# Minibinder designs against UPF0102 protein ENT14_01950

The target, UPF0102 protein ENT14_01950 from an unclassified Spirochaetota, possibly one domain of it: MNNHQYGNQGEALAKDFIEKQGFTVIEQNFRYGRYGEIDIIGIKDSLLVFFEVKTRHTSSYGNPSYAITYKKKNALRAVATYFLLQNPQYNSKNYTLRFDCITILGQTIEWIQDIVR

The starting binder, 65 residues long: SAWEEIKRYVREDIKTAKRLKAEEEKAIDILENLARQLAKKYGLPEEDIDKYVKEVVEKEWEEVQ

The two are predicted to dock like this:
């Protein structure tokens, strides 16, 4: 949907990967003011997923590719709460909600499911 | 405990909803579902989830500014 003229090849790769997994992308770069942004929001059946996309250079010490701070987890939840308030048709009784991360290193894609607990 | 972590997330989500001046009934419904999803992920007993989630969310809604 929002395949913008951005030079961000990472988000384009993530979107393509997610769509190949059977998701319909319903939003990109959904922002809640200064509190944060969700890079991609996708739906597959009754699964509603908020995707964070991270482009990486190299990990020199084997750090987990989805190491997301508690502050960032709270920001993601705030943006998702805002999204659900603005889009009540996705209110949770009809959908299982999940936060995932797509990590891109060059052309290599890692999909890390369920990163907010 | 898992319930203490759920309560911590619920408090933050309530702050978001109140900052948005969200209608209470809509906000509580969303927050209870978000908390229910967390409780399931922590493996809490299914038979207790709906009751405890409702109690936590509604109580914290009244307490959080």
């Amino acid at each position: 949907m929002n395949n913008h003229q951005y030079g961000n090849q990472g988000e384009a790769l993530a979107k393509d990967f997610i769509e190949k997994q059977g998701f319909t992308v319903i939003e990109q770069n959904f922002r809640y003011g200064r509190y944060g942004e969700i890079d991609i929001i996708g739906i597959k059946d009754s699964l509603l997923v908020f995707f964070e996309v991270k482009t990486r250079h190299t990990s020199s010490y084997g750090n987990p590719s989805y190491a997301i701070t508690y502050k960032k987890k709270n920001a993601l939840r705030a943006v998702a709460t805002y999204f659900l308030l603005q889009n009540p048709q996705y209110n949770s009784k009809n959908y299982t909600l999940r936060f995932d991360c797509i990590t891109i290193l060059g052309q290599t894609i890692e999909w890390i499911q369920d990163i907010v607990r | 405990s898992a319930w203490e972590e759920i309560k911590r997330y619920v408090r933050e989500d309530i702050k978001t909803a109140k900052r948005l001046k969200a209608e209470e009934e809509k906000a509580i419904d969303i927050l209870e579902n978000l908390a229910r999803q967390l409780a399931k992920k922590y493996g809490l007993p299914e038979e207790d989830i709906d009751k405890y989630v409702k109690e936590v969310v509604e109580k914290e809604w009244e307490e959080v500014q």

The site spanned a helical face of the target, including Arg77, Thr81, Leu84 and Leu85, with strand residues such as Tyr35 and Leu97 and the loops bearing Asn91 and Arg117. The binder met it with two helices. Every structure and binding effect described here was computed, not measured.

Each design made changes to the incumbent, the best binder up to that point, and was compared with it.

## 1. Asn33Leu

Asn33, in the binder's second helix, only grazed the target's Ser92 and Lys93. Under Asn33Leu, predicted binding was essentially unaffected, and the starting binder remained the incumbent.

Leucine packed against target Leu97, but binder Asp29 and Gln37 lost hydrogen bonds to target Asn91 and the Tyr95 backbone. Added hydrophobic contact may have offset the polar losses.

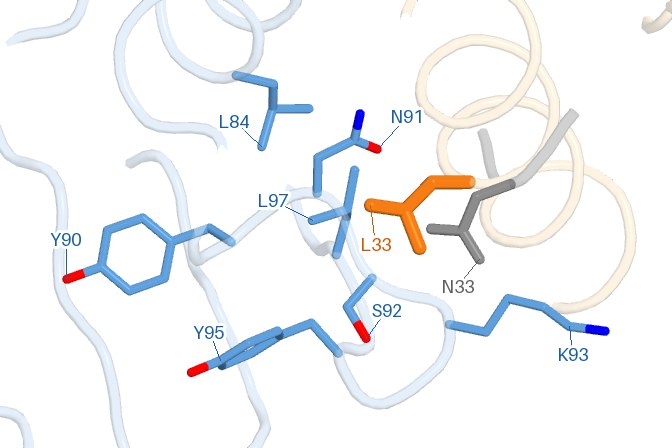
Asn33Leu near target Asn91, Ser92 and Leu97, with the old side chain gray, the new one orange and target residues blue. Throughout, dashed lines are the polar contacts of just the one model drawn; the text counts only contacts that most of the models share.

## 2. Arg19Tyr/Gln37Gly

Arg19, in the first helix, hydrogen-bonded to and lay against target Tyr35. Gln37, in the second, bonded to the target backbone at Tyr95 and Leu97 and packed against Thr96 and Leu97. The predicted result for this variant was a loss relative to the incumbent, and it was dropped.

Tyr19 hardly reached Tyr35, and Gly37 only brushed Leu97. Both positions had given up long hydrogen-bonding side chains, and glycine tends to weaken helices, so either change could have been responsible.

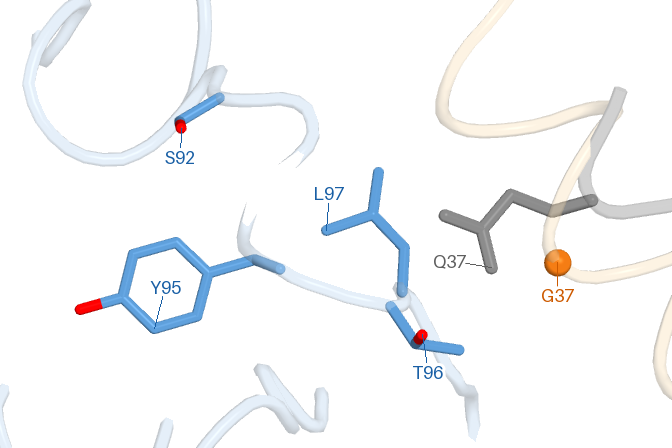
Gln37Gly beside target Tyr95, Thr96 and Leu97.

## 3. Tyr9Thr

Tyr9, in the first helix, rested against target Arg77 and Arg117 and hydrogen-bonded to the Arg117 backbone. With Tyr9Thr applied, binding was predicted to be enhanced, and this design became the incumbent.

Threonine kept the Arg77 contact and formed a hydrogen bond to target Lys73. A small polar side chain may have fitted among these long basic residues more easily than an aromatic ring.

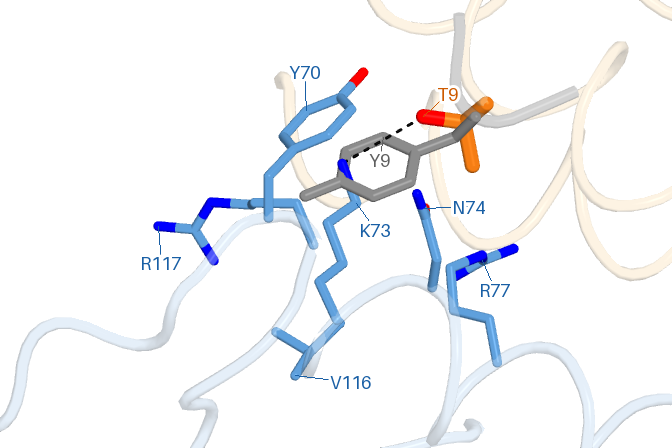
Tyr9Thr among target Lys73, Arg77 and Arg117.

## 4. Asn33Leu

In the Thr9 incumbent, Asn33 hydrogen-bonded to target Asn91. Under Asn33Leu, modelled binding was much worse, and the change was discarded.

Leucine packed against Asn91 and Leu97 but could not keep that bond. Binder Thr9 and Gln37 also lost hydrogen bonds to target Lys73 and the Leu97 backbone, and binder Leu34 left target Leu84. Since the same change was neutral in design 1, its effect apparently depended on how the rest of the binder sat.

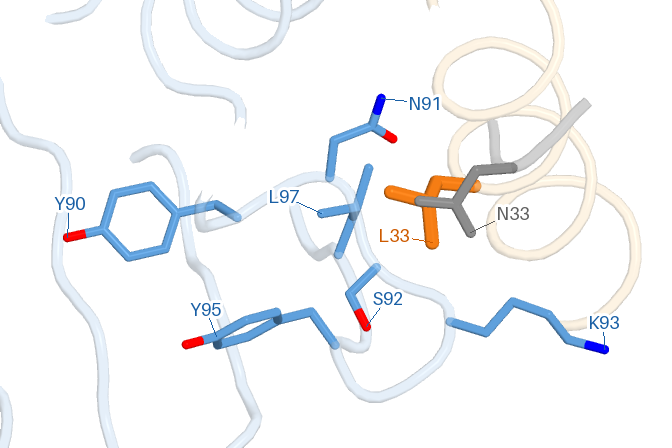
Asn33Leu between target Asn91 and Leu97.

## 5. Ile30Phe/Arg36Glu

Both positions lay in the second helix, where Ile30 nestled against target Leu84, Leu85 and Asn91 and Arg36 skimmed Lys93. The computed result was a large loss relative to the incumbent, which stayed in place.

Phe30 kept those partners and added target Thr81, while Glu36 made no lasting contact. Binder Thr9 and Asn33 lost their hydrogen bonds, and Leu34 shifted from target Leu84 to Leu97. The bulky ring may have displaced the helix, but this design could not separate the two changes.

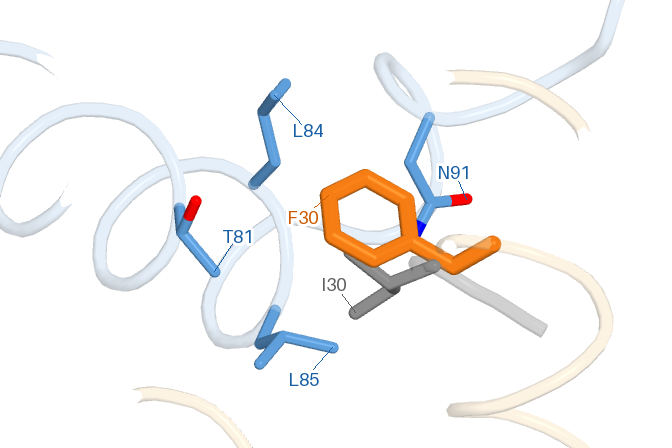
Ile30Phe against target Thr81, Leu84, Leu85 and Asn91.

## 6. Arg8Ala/Ile30Asp

Arg8, in the first helix, leaned on target Tyr70, and Ile30 covered the patch around target Leu84 and Leu85. With both changes applied, expected binding was sharply reduced, and neither was kept.

The variant could not be placed reliably on the target, so its contacts were unknown. Burying a carboxylate against leucines is costly and seems the likelier cause, although removing Arg8 may have contributed.

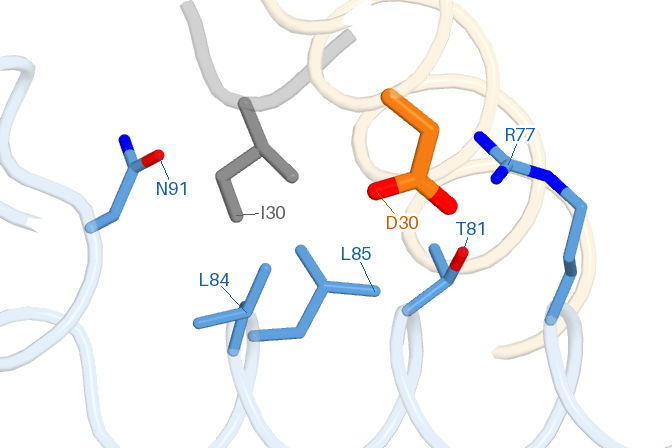
Ile30Asp near target Leu84 and Leu85, with the variant overlaid on the earlier design's pose.

## 7. Arg36Glu

Arg36 had only marginal contact with target Lys93. Under Arg36Glu alone, predicted binding was worse, and the incumbent stood.

Glutamate found no stable partner, and the distant bond from binder Thr9 to target Lys73 disappeared. The contacts did not explain the loss well. It was smaller than in design 5, suggesting that Phe30 had added a penalty there.

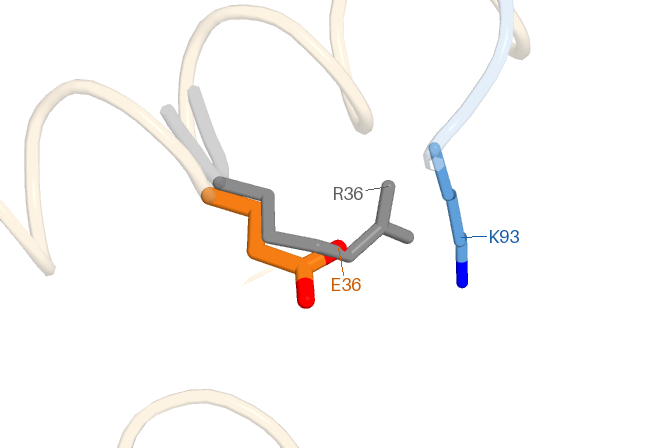
Arg36Glu near target Lys93.

## 8. Asp13Asn/Leu38Met

Asp13, in the first helix, formed a salt bridge with target Arg77, and Leu38, in the second, packed against target Arg117. The modelled result was a heavy loss relative to the incumbent, and the pair was rejected.

Asn13 bonded to target Thr81 instead, and Met38 merely grazed Arg77. Binder Thr16 lost its packing on Thr81, and the Thr9–Lys73 and Leu34–Leu84 contacts also went. Removing the charge opposite Arg77 plausibly hurt, but neither change was tried alone.

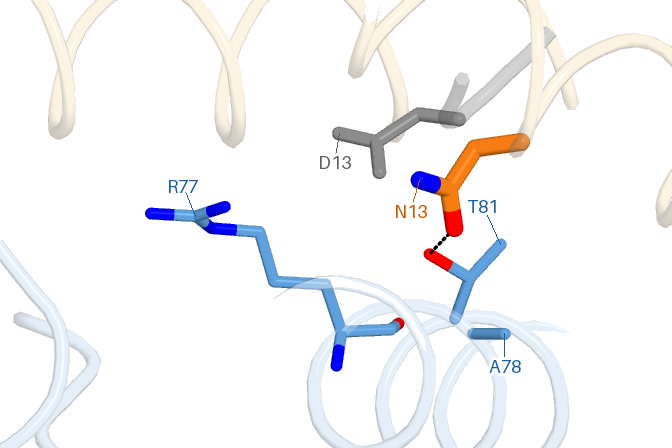
Asp13Asn beside target Arg77, Ala78 and Thr81.

## 9. Lys41Ser

Lys41, in the second helix, made a salt bridge with target Asp114, bonded to the Leu97 backbone and lay against Arg117. With Lys41Ser applied, computed binding was enhanced, and the design became the incumbent, carrying Thr9 and Ser41.

Serine hydrogen-bonded to both Asp114 and Arg117. Binder Ile30 and Leu34 gained contacts with target Thr81 and Arg77 respectively, although Thr9 lost its bond to Lys73. The shorter, neutral side chain may have let the helix settle closer while removing a positive charge beside Arg117.

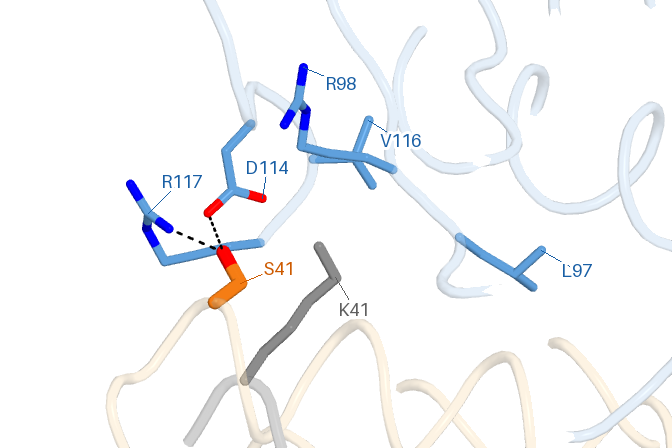
Lys41Ser next to target Asp114 and Arg117.

## 10. Ile30Leu

Ile30 now touched target Thr81, Leu84, Leu85 and Asn91. Under Ile30Leu, binding was predicted to be worse, and isoleucine was retained.

Leucine lost Thr81, and binder Leu20 lost target Leu85. Hydrogen bonds gained by binder Thr9 and Gln37 came with losses at Asn33 and Leu34. Because the two isomers are similarly hydrophobic, the patch probably favored isoleucine's branching close to the backbone.

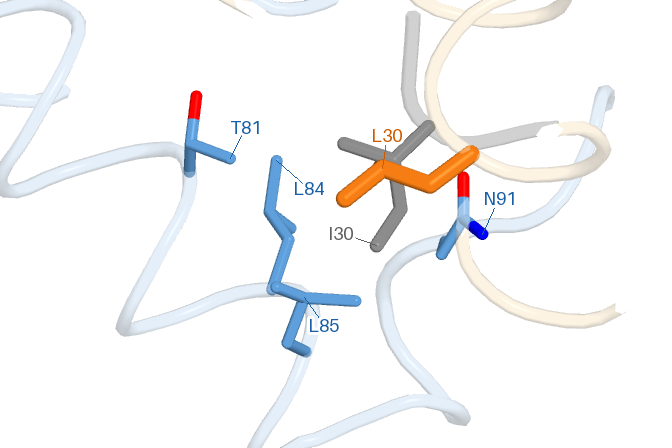
Ile30Leu facing target Thr81, Leu84, Leu85 and Asn91.

## 11. Lys21Gly/Tyr42Ile

Lys21, in the loop between the first two helices, had no persistent target contact. Tyr42, in the second helix, packed against target Arg117. The predicted result was a gain over the incumbent, and both changes were carried forward.

Gly21 also stayed clear of the target, and Ile42 hardly touched Arg117. Target Lys73, however, gained a salt bridge from binder Glu5, along with a hydrogen bond and packing from Thr9. A more flexible turn or less bulk near Arg117 may have allowed this, but neither change could be credited alone.

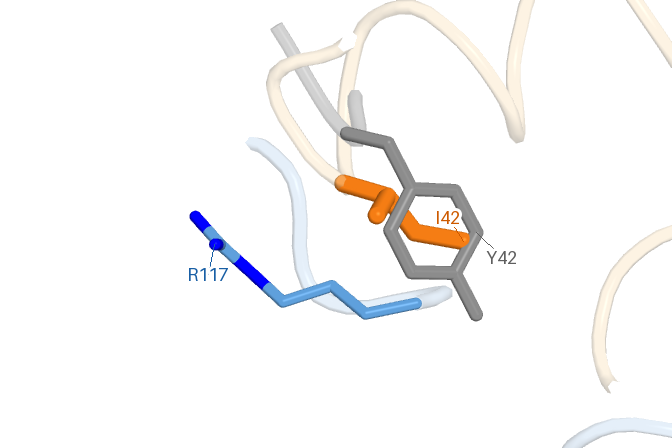
Tyr42Ile beside target Arg117.

## 12. Asp29Ser/Asn33Leu

In the second helix, Asp29 hydrogen-bonded to target Ser92, while Asn33 packed against Ser92 and Leu97 and bonded to the Tyr95 backbone. With both changes applied, expected binding was roughly maintained, and the incumbent was kept.

Ser29 bonded to target Asn91, and Leu33 lay against Asn91, Ser92 and Leu97. Binder Lys26 and Ile30 added backbone bonds to Asn91, while Arg19 lost its bond to target Tyr35. The target loop seemed to accept alternative contacts of similar value.

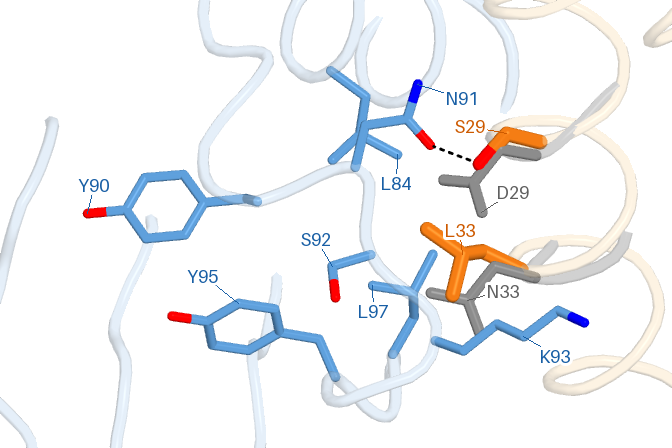
Asp29Ser/Asn33Leu along target Asn91, Ser92, Tyr95 and Leu97.

## 13. Asn33Gly

Asn33 still contacted target Ser92, Leu97 and the Tyr95 backbone. Under Asn33Gly, modelled binding was about the same, and the change was not adopted.

Glycine only brushed Ser92 and Leu97, but binder Asp29 gained contacts with Asn91 and Ser92, and Ser41 bonded to the backbone of target Val116. These may have compensated, leaving the asparagine dispensable in this background.

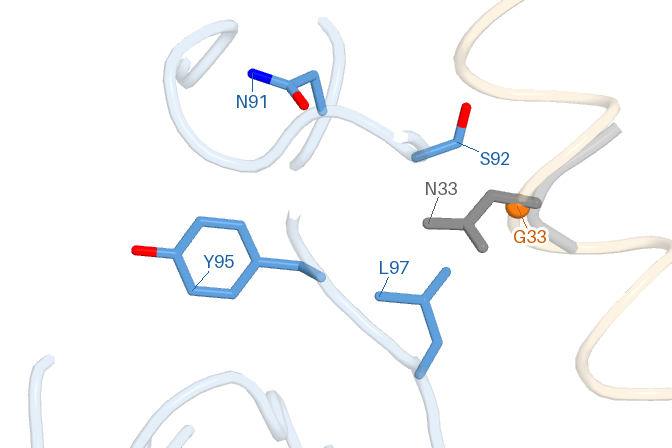
Asn33Gly near target Ser92, Tyr95 and Leu97.

## 14. Arg36Leu

Arg36 now just reached target Ser92. The computed result for Arg36Leu was parity with the incumbent, which was retained.

Leucine made no sustained target contact, suggesting that the arginine's positive charge was not needed here.

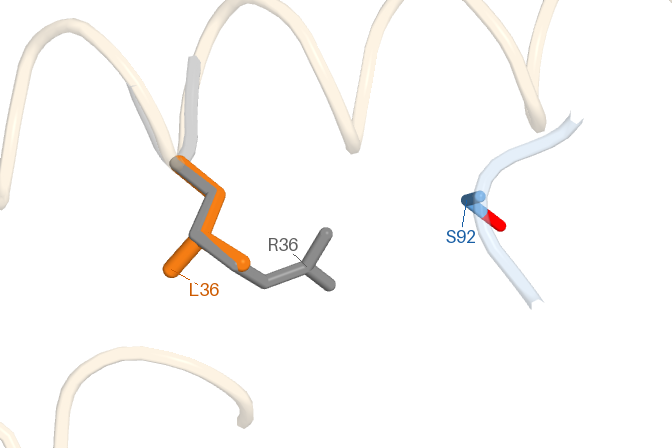
Arg36Leu near target Ser92.

## 15. Glu12Asn

Glu12, in the first helix, lightly touched target Asn74. With Glu12Asn applied, predicted binding was maintained, and the incumbent was unchanged.

Asparagine touched Asn74 just as lightly, and binder Ser41 gained packing against target Arg117. Position 12 was probably too peripheral for its charge to matter.

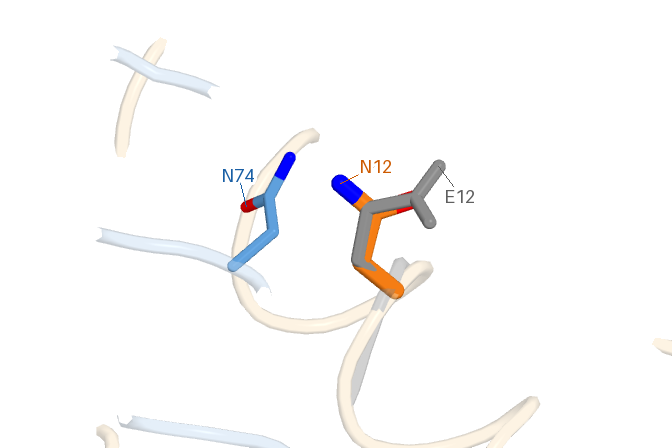
Glu12Asn beside target Asn74.

## 16. Arg36Gln

Arg36 again offered only its faint contact with target Ser92. Under Arg36Gln, expected binding was largely unaffected, and arginine stayed.

Glutamine did not engage the target. With both neutral replacements tolerated, the loss in design 7 may have reflected glutamate's negative charge or that earlier background.

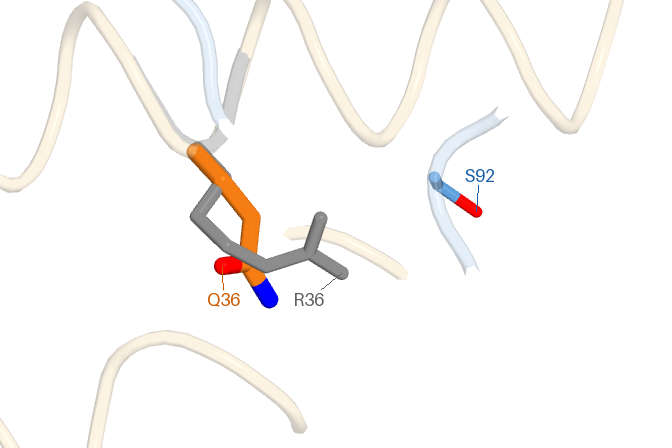
Arg36Gln near target Ser92.

## The best design

Design 11, carrying Tyr9Thr/Lys21Gly/Lys41Ser/Tyr42Ile, was the best overall. It was predicted to bind far better than the starting binder, and its interface was modelled with confidence.

Its sequence: SAWEEIKRTVREDIKTAKRLGAEEEKAIDILENLARQLAKSIGLPEEDIDKYVKEVVEKEWEEVQ

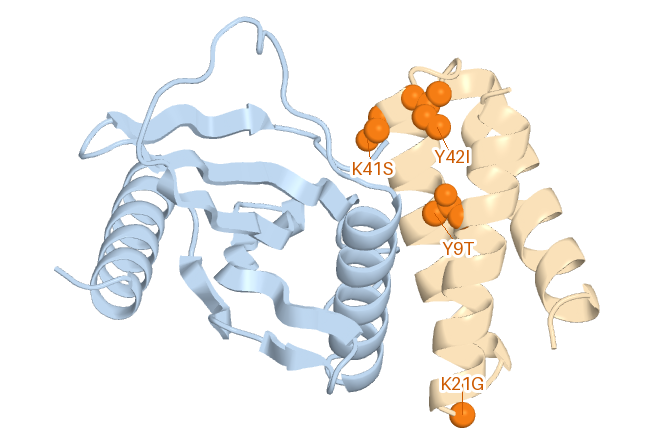
The whole final complex, with the target pale blue, the binder pale orange and side chains that differ from the start as orange spheres.

## What the predictions favored

The predictions favored a hydrophobic center on target Thr81, Leu84, Leu85 and Leu97, supplied by binder Leu20, Ile30 and Leu34. Position 30 preferred isoleucine: leucine was worse, and paired changes including phenylalanine or aspartate were much worse.

Around that center, they favored small hydroxyl side chains over longer ones, with Thr9 facing target Lys73 and Arg77 and Ser41 facing Asp114 and Arg117. The best design also set acidic Glu5 and Asp13 against target Lys73 and Arg77, Arg19 against Tyr35, Gln37 against Arg77 and Leu97, and Leu38 against Arg117. Replacing Asp13, Arg19, Gln37 or Leu38 looked risky, though each was changed only in a pair. Likewise, Gly21 and Ile42 were supported only together.

Binder positions 12 and 36 tolerated the neutral residues tried, whereas glutamate at 36 was disfavored. Position 33 depended on its background, and extra hydrophobic packing there never brought a predicted gain.